# Substitutions in a minibinder against a RelE/ParE family toxin

The target was a type II toxin-antitoxin system RelE/ParE family toxin from Oenococcus oeni, or possibly one domain of it.

Target sequence: MLNFIFPASFNKKWRSLDLNDSDKEDLKYLIANYVKNVPLNDKGQKFPGDVIRKTAGAIKYRYAPSNTNQGKSGSYRIIYFIYSEDGQNVYFLDIYPKNVKENLTDEEENKIKVFIKKFKKELRKRRK

Starting minibinder: MTELEKIFEKSKEAYEAYEKGKGSPELVKKIFFKIQDALQGDLPDDLEEKLYDLFQKYKKIVSQ

The two are predicted to dock like this:
Amino acid sequence: MLNFIFPASFNKKWRSLDLNDSDKEDLKYLIANYVKNVPLNDKGQKFPGDVIRKTAGAIKYRYAPSNTNQGKSGSYRIIYFIYSEDGQNVYFLDIYPKNVKENLTDEEENKIKVFIKKFKKELRKRRK
Amino acid sequence: MTELEKIFEKSKEAYEAYEKGKGSPELVKKIFFKIQDALQGDLPDDLEEKLYDLFQKYKKIVSQ
Repeated sequence: MLNFIFPASFNKKWRSLDLNDSDKEDLKYLIANYVKNVPLNDKGQKFPGDVIRKTAGAIKYRYAPSNTNQGKSGSYRIIYFIYSEDGQNVYFLDIYPKNVKENLTDEEENKIKVFIKKFKKELRKRRK
Repeated sequence: MTELEKIFEKSKEAYEAYEKGKGSPELVKKIFFKIQDALQGDLPDDLEEKLYDLFQKYKKIVSQ
């Protein structure tokens, strides 16, 4: 079972880029479809995107909306991570247009690491 | 040795064997999936770095 978690901070950024609920369904579909093609999509990965070093498991995903809206066609970067708790959970951390930044700064990566480490520690305390 | 450390050591040995022509693509893909699962867990920082480096090596093989 694949679950998608959109925290309030992510939703704020999503709306600021003029992305709506239909675009969230598009994003969920694209990720779910990638996962369903296990064992082998053309990249051999369980989840789409590239793991970011020293972030405790964050993934940078290149999101290109499937729906073409006039003036809204773009390419975005989404930062998310996966955790297991009653299935696989996709937790969205950040979104930005590709032209805003190429890579996260060391400070941004460290903040992500701190958040994910704390999150995973809280999961371990809950016991499976 | 912890279970996660065992995963790293076995994956490293399998990668080295594959470079010598002694592996199978099917085994490499299976191990690549296991490394991905391990990277999603709660890891000590030094083990995370080791597994990440090994993940990148496997990714190059699988994506060719």

Structures and outcomes were computed rather than measured, so every statement about binding is a prediction from a modelled interface.

## Round 1: Leu43Arg + Gln56Met

Leu43Arg + Gln56Met was disfavored by the calculation, and the starting design remained the incumbent. Binder Leu43, in the loop between helices 2 and 3, had hydrogen-bonded through its backbone to target Lys117, while Gln56 in helix 3 had no stable partner. The variant could not be placed reliably on the target. An arginine near Lys117 may have been repelled, although neither substitution was tested alone.

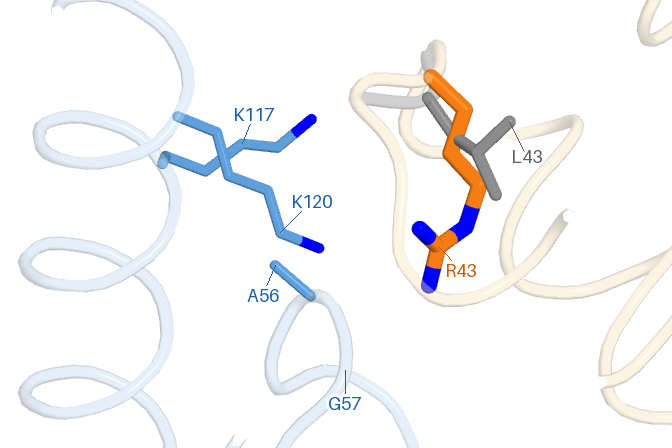
Leu43Arg, overlaid on the earlier pose near target Ala56, Gly57, Lys117 and Lys120, with the old side chain gray, the new one orange and target residues blue. These views use one predicted model apiece and draw its polar contacts as dashes; only those that persist from model to model count as bonds in the text.

## Round 2: Asp37Glu + Lys59Tyr

Predicted affinity fell with Asp37Glu + Lys59Tyr. In the incumbent, Asp37 in helix 2 formed a salt bridge with target Lys46, and Lys59 in helix 3 paired with target Asp50 and hydrogen-bonded to target Gln45. No dependable binding geometry emerged for the variant. Glutamate kept the charge at 37, whereas tyrosine removed it at 59, making the latter a plausible but unproven cause.

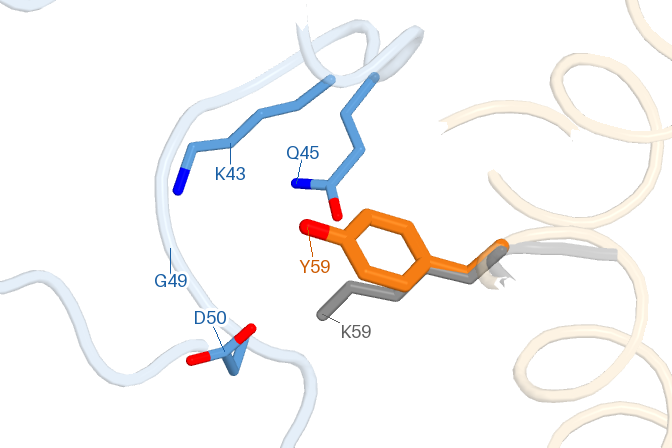
Lys59Tyr, overlaid on the earlier pose beside target Gln45, Gly49 and Asp50.

## Round 3: Lys29Ser + Asp53Tyr

With Lys29Ser + Asp53Tyr, predicted affinity was essentially unchanged, and the incumbent was retained. Binder position 29, in helix 2, made no lasting contact as either lysine or serine. In helix 3, tyrosine gave up the salt bridge between Asp53 and target Arg53 and found no replacement. That bridge therefore seemed dispensable, perhaps because binder Glu49 also paired with the same arginine.

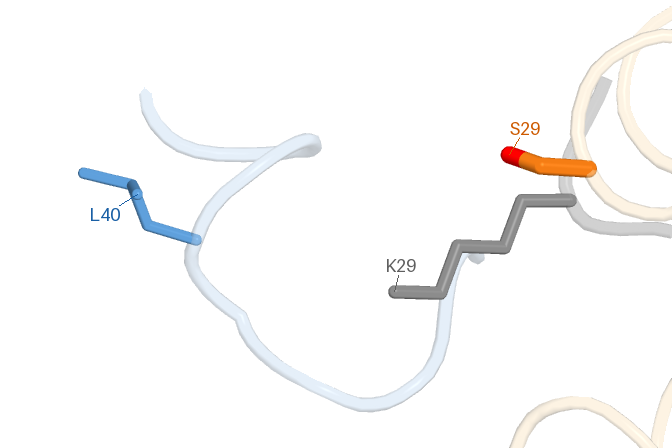
Lys29Ser, shown with target Leu40.

## Round 4: Phe32Tyr + Gln56Ser

The modelled interface deteriorated with Phe32Tyr + Gln56Ser. Phe32 in helix 2 had rested against target Gly44 and Gln45, while binder Gln56 had no regular partner. The variant's position on the target was uncertain, and the earlier contacts offered no clear explanation.

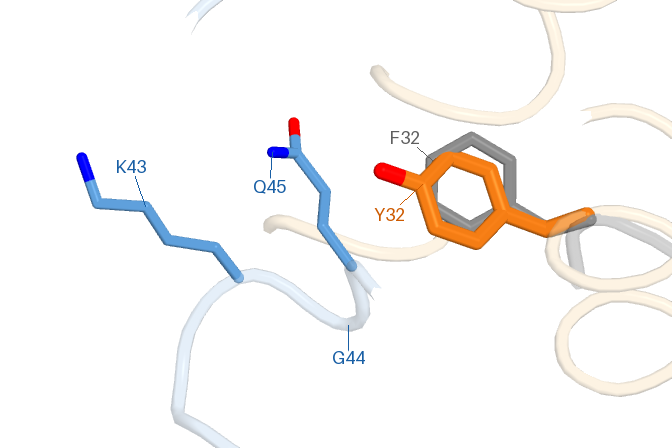
Phe32Tyr, overlaid on the earlier pose beside target Lys43, Gly44 and Gln45.

## Round 5: Asp37Tyr + Glu49Trp

The calculation disfavored Asp37Tyr + Glu49Trp. Binder Asp37 had paired with target Lys46, and Glu49 in helix 3 had formed a salt bridge with target Arg53 while lying against target Lys54. The variant yielded no trustworthy complex. Exchanging both carboxylates for bulky, neutral rings probably weakened the charge match with this basic surface.

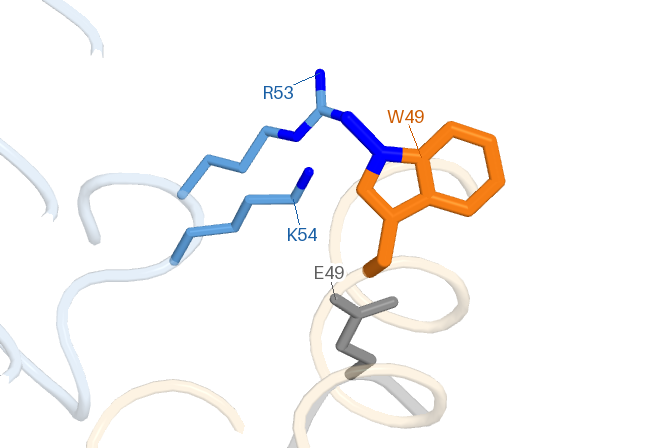
Glu49Trp, shown with target Arg53 and Lys54.

## Round 6: Gln36Ile + Glu48Met

Gln36Ile + Glu48Met lowered predicted affinity. Gln36 in helix 2 had lain against target Gln45 and Lys46, hydrogen-bonding to the backbone of the latter. Glu48 in helix 3 had hydrogen-bonded to the backbone of target Ala56. Neither new side chain could reproduce those bonds, which may explain why the variant did not settle into a credible pose.

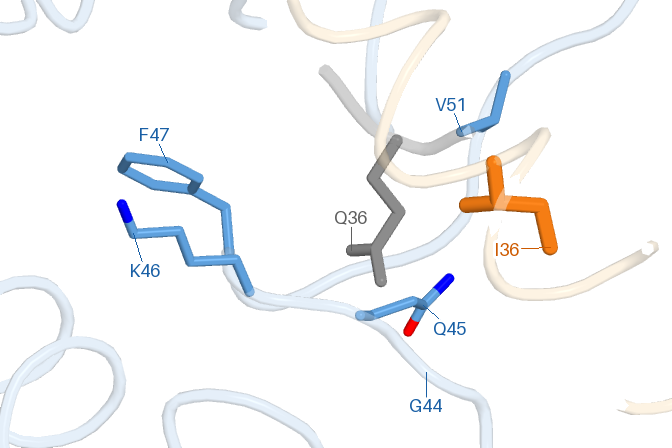
Gln36Ile, shown with target Gly44, Gln45, Lys46, Phe47 and Val51.

## Round 7: Gln36Phe + Glu48Met

Gln36Phe + Glu48Met was disfavored by the calculation, leaving the starting design as the incumbent. The same polar side chains were removed as in round 6, and the binder's placement was again unresolved. The shared Glu48Met, which removed a hydrogen-bond acceptor for the backbone of target Ala56, was a reasonable suspect. Its effect could not be separated from that of position 36.

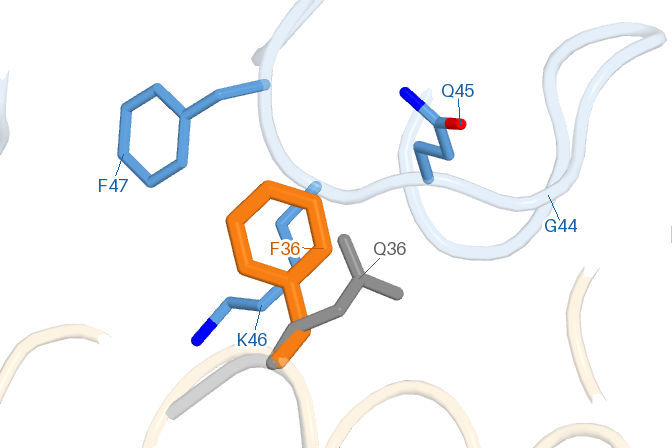
Gln36Phe, overlaid on the earlier pose beside target Gly44, Gln45, Lys46 and Phe47.

## Round 8: Phe55Tyr

Predicted affinity rose with Phe55Tyr, which became the incumbent. Phe55 in helix 3 had made nonpolar contact with target Val51. Tyrosine preserved this and added a hydrogen bond to the backbone of the same valine. Elsewhere, binder Phe33 gained contact with target Gly44, and binder Lys59 lost its hydrogen bond to target Gln45. The gain belonged to this single substitution, most likely because the ring held a hydroxyl within reach of an available backbone group.

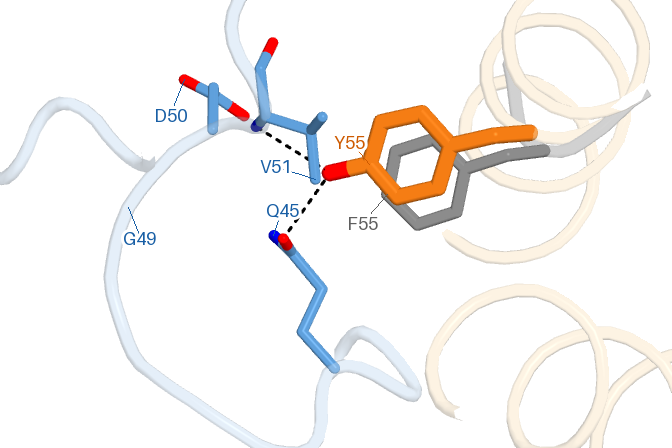
Phe55Tyr, shown with target Gln45, Gly49, Asp50 and Val51.

## Round 9: Lys29Asn + Gln40Met

Under Lys29Asn + Gln40Met, the modelled interface deteriorated. Binder Lys29 had only grazed target Asn41 and Asp42. Gln40 in helix 2 was more involved, lying against target Ile82, hydrogen-bonding to its backbone and using its own backbone to bond to target Lys120. The variant had no well-defined pose. Loss of the glutamine amide was the likelier cause, since position 29 had appeared tolerant in round 3.

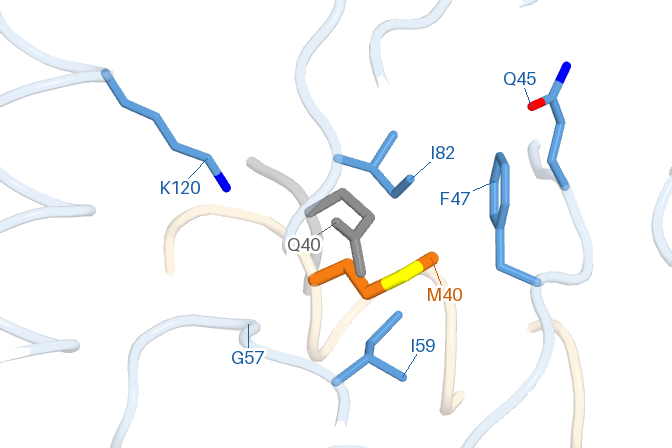
Gln40Met, shown with target Phe47, Ile59, Ile82 and Lys120.

## Round 10: Asp42Glu + Tyr55Ser

Asp42Glu + Tyr55Ser reduced predicted affinity. Asp42 in the binder's loop had formed a salt bridge with target Arg124, and Tyr55 had engaged both the side chain and backbone of target Val51. The variant could not be positioned with confidence. Serine retained a hydroxyl but was probably too short to replace tyrosine, although the longer acid at 42 may also have contributed.

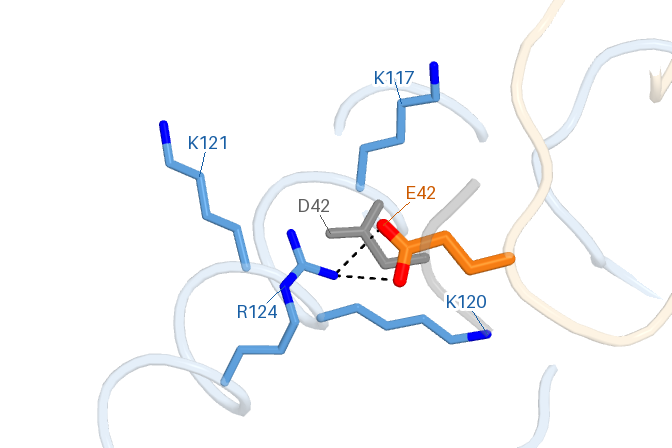
Asp42Glu, shown with target Lys117, Lys120, Lys121 and Arg124.

## Round 11: Gln36Phe + Pro44Thr

The modelled interface improved greatly with Gln36Phe + Pro44Thr, and this variant became the incumbent. Binder Gln36 had hydrogen-bonded to the backbone of target Gly44 and Lys46. Phenylalanine surrendered those bonds, kept contact with target Gln45 and Lys46, and reached target Phe47, Val51, Ile59 and Ile82. In the binder's loop, Pro44 had brushed target Lys117, whereas threonine had no consistent partner.

Binder Lys29 now met target Asp42, binder Phe33 formed a hydrogen bond between its backbone and that of target Gly44, and binder Glu48 bonded to the backbone of target Thr55. Binder Gln40 no longer lay against target Ile82, and binder Gly41 lost its backbone bond to target Lys120.

Burial of the ring in a hydrophobic pocket was the most plausible source of the gain, though an effect of Thr44 on the loop could not be excluded. Gln36Phe had been part of a disfavored pair in round 7, but here it was accompanied by Thr44, Glu48 and Tyr55, so its value may have depended on context.

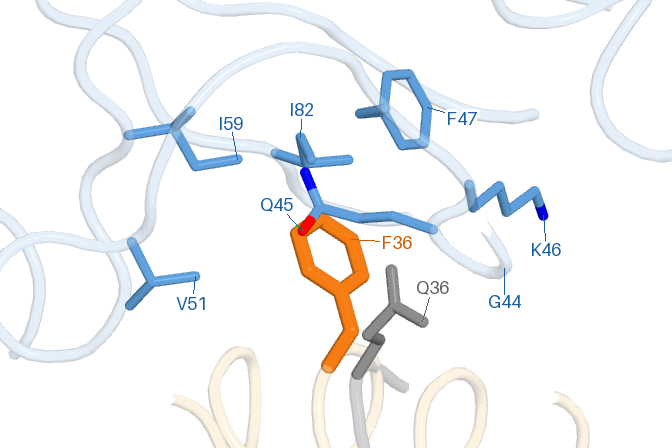
Gln36Phe, shown with target Gln45, Lys46, Phe47, Val51, Ile59 and Ile82.

## Round 12: Asp45Asn + Tyr55Arg

Predicted affinity fell sharply with Asp45Asn + Tyr55Arg. Asp45 in helix 3 had paired with target Lys113, and Tyr55 had by now added a hydrogen bond to target Gln45 alongside its contacts with target Val51. No reliable complex was obtained. The pair neutralized an acid and replaced a well-fitted ring with a flexible cation, and either could have been costly against a lysine-rich site.

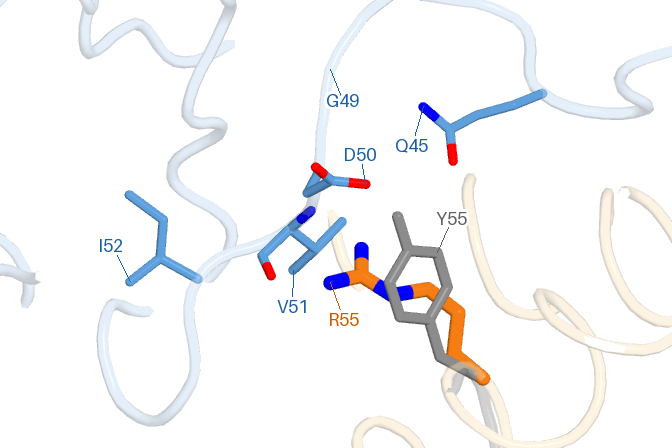
Tyr55Arg, overlaid on the earlier pose beside target Gln45, Asp50, Val51 and Ile52.

## Round 13: Phe32Pro + Gln56Glu

The calculation favored the incumbent over Phe32Pro + Gln56Glu. Proline still touched target Gly44 but lost phenylalanine's contact with target Gln45, and binder position 56 lost its marginal contact with target Val51. Binder Lys29 also parted from target Asp42, binder Leu39 parted from target Val51, and Tyr55 lost its bond to that valine's backbone. These scattered losses were consistent with proline distorting helix 2, although the glutamate's role was not isolated.

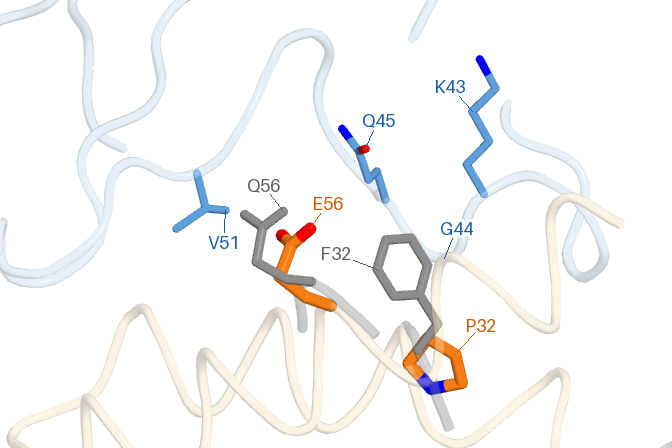
Phe32Pro + Gln56Glu, shown with target Lys43, Gly44, Gln45 and Val51.

## Round 14: Tyr55Phe

Tyr55Phe was strongly disfavored by the calculation. This reversion removed only the hydroxyl that had hydrogen-bonded to target Gln45 and the backbone of target Val51, yet the binder's pose became uncertain. Together with round 8, it indicated that the ring alone was a poor substitute for tyrosine, even with Phe36 present.

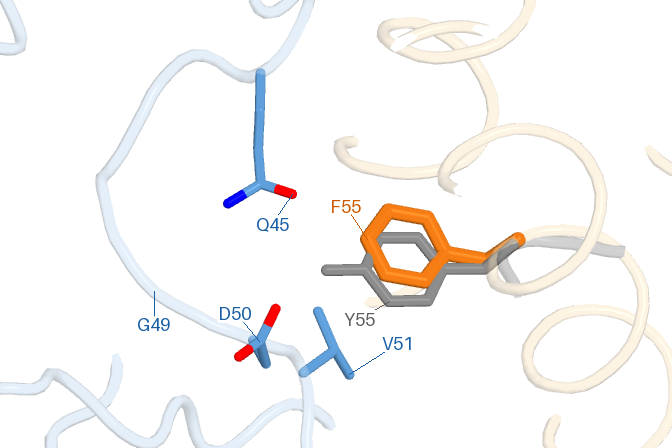
Tyr55Phe, overlaid on the earlier pose beside target Gln45, Gly49, Asp50 and Val51.

## Round 15: Phe32Leu + Phe33Tyr

Phe32Leu + Phe33Tyr raised predicted affinity and was carried forward as the incumbent. Leucine kept contact with target Gly44 but not Gln45. Its neighbor in helix 2, Tyr33, retained phenylalanine's backbone bond to target Gly44 and its contacts with Gly44 and Lys46, while extending to target Val38 and Gln45.

Binder Lys59 came to lie against target Gln45 and hydrogen-bond to it, and binder Glu48 met target Lys54. Binder Phe36 lost contact with target Lys46, and binder Glu49 lost its salt bridge to target Arg53. The pair may have fitted the target loop more closely, but neither substitution could be credited alone. Leucine suits a helix far better than proline, which might explain the contrast with round 13.

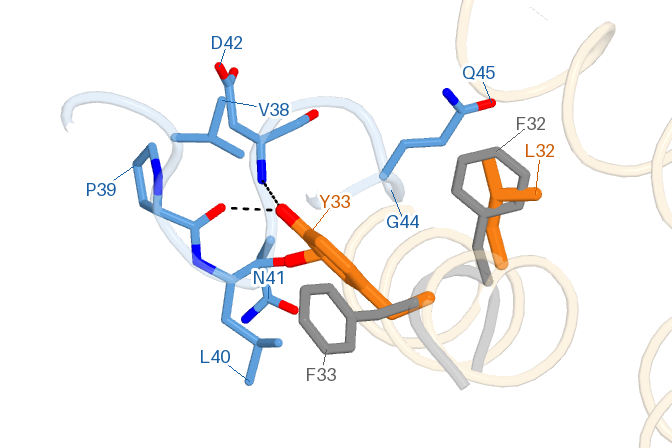
Phe32Leu + Phe33Tyr, shown with target Val38, Pro39, Gly44 and Gln45.

## Round 16: Tyr55Gln

With Tyr55Gln the modelled interface deteriorated, and the incumbent stood. Glutamine only skimmed target Gln45 and Val51, forming neither of tyrosine's hydrogen bonds. Binder Tyr52 lost contact with target Ile52, and binder Lys59 no longer rested against target Gln45 or bonded to the backbone of target Gly49. New contacts from binder Asp37 to target Lys46 and binder Glu49 to target Arg53, including a salt bridge, did not compensate. A polar group apparently needed the ring's reach and rigidity to be useful here.

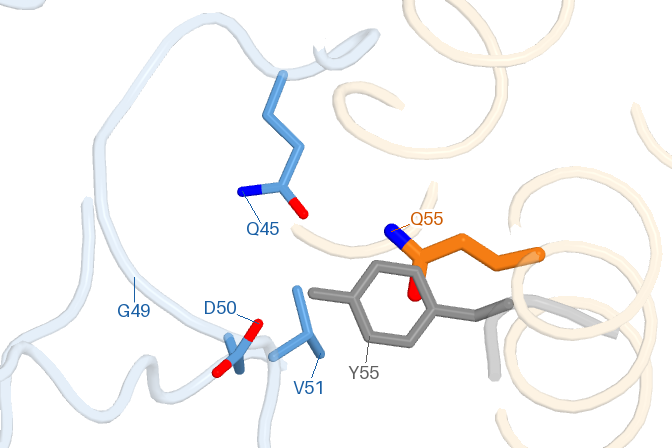
Tyr55Gln, shown with target Gln45, Gly49, Asp50 and Val51.

## The final design and what the predictions favored

The best design was that of round 15, carrying Phe32Leu + Phe33Tyr + Gln36Phe + Pro44Thr + Phe55Tyr. Its interface was modelled with confidence, and its predicted affinity was far above that of the starting design.

Final minibinder: MTELEKIFEKSKEAYEAYEKGKGSPELVKKILYKIFDALQGDLTDDLEEKLYDLYQKYKKIVSQ

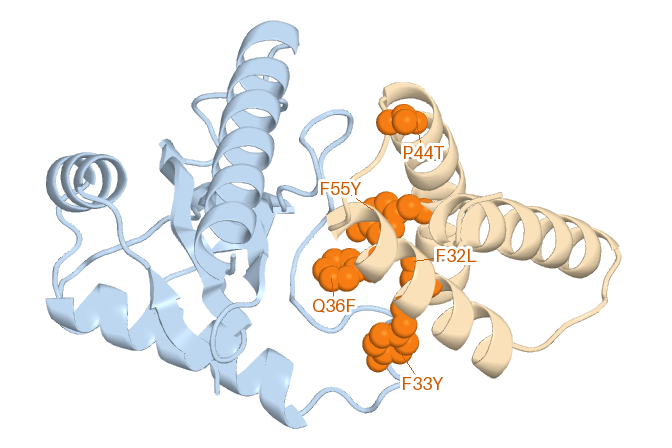
The final complex, with the target pale blue, the binder pale orange and the side chains that differ from the start as orange spheres.

The predictions most clearly favored tyrosine at binder position 55, with its ring against target Val51 and its hydroxyl bonded to that residue's backbone and to target Gln45. They also favored, as parts of paired substitutions, phenylalanine at 36 in the pocket formed by target Phe47, Val51, Ile59 and Ile82, and Leu32 with Tyr33 against the target loop around Gly44.

Polar contacts surrounded this core. Binder Asp45 paired with target Lys113, binder Glu48 bonded to the backbone of target Thr55 and Ala56, and binder Lys59 paired with target Asp50. The backbone of binder Gln40 and Leu43 engaged target Lys120 and Lys117, respectively. Every variant altering these binder residues was disfavored, though always alongside another substitution, whereas the salt bridges to target Arg53 appeared expendable.

The calculations thus argued against removing the hydroxyl or ring at 55 and, more tentatively, against proline within helix 2, added positive charge near the target's lysines, and loss of the acids at 45 and 48.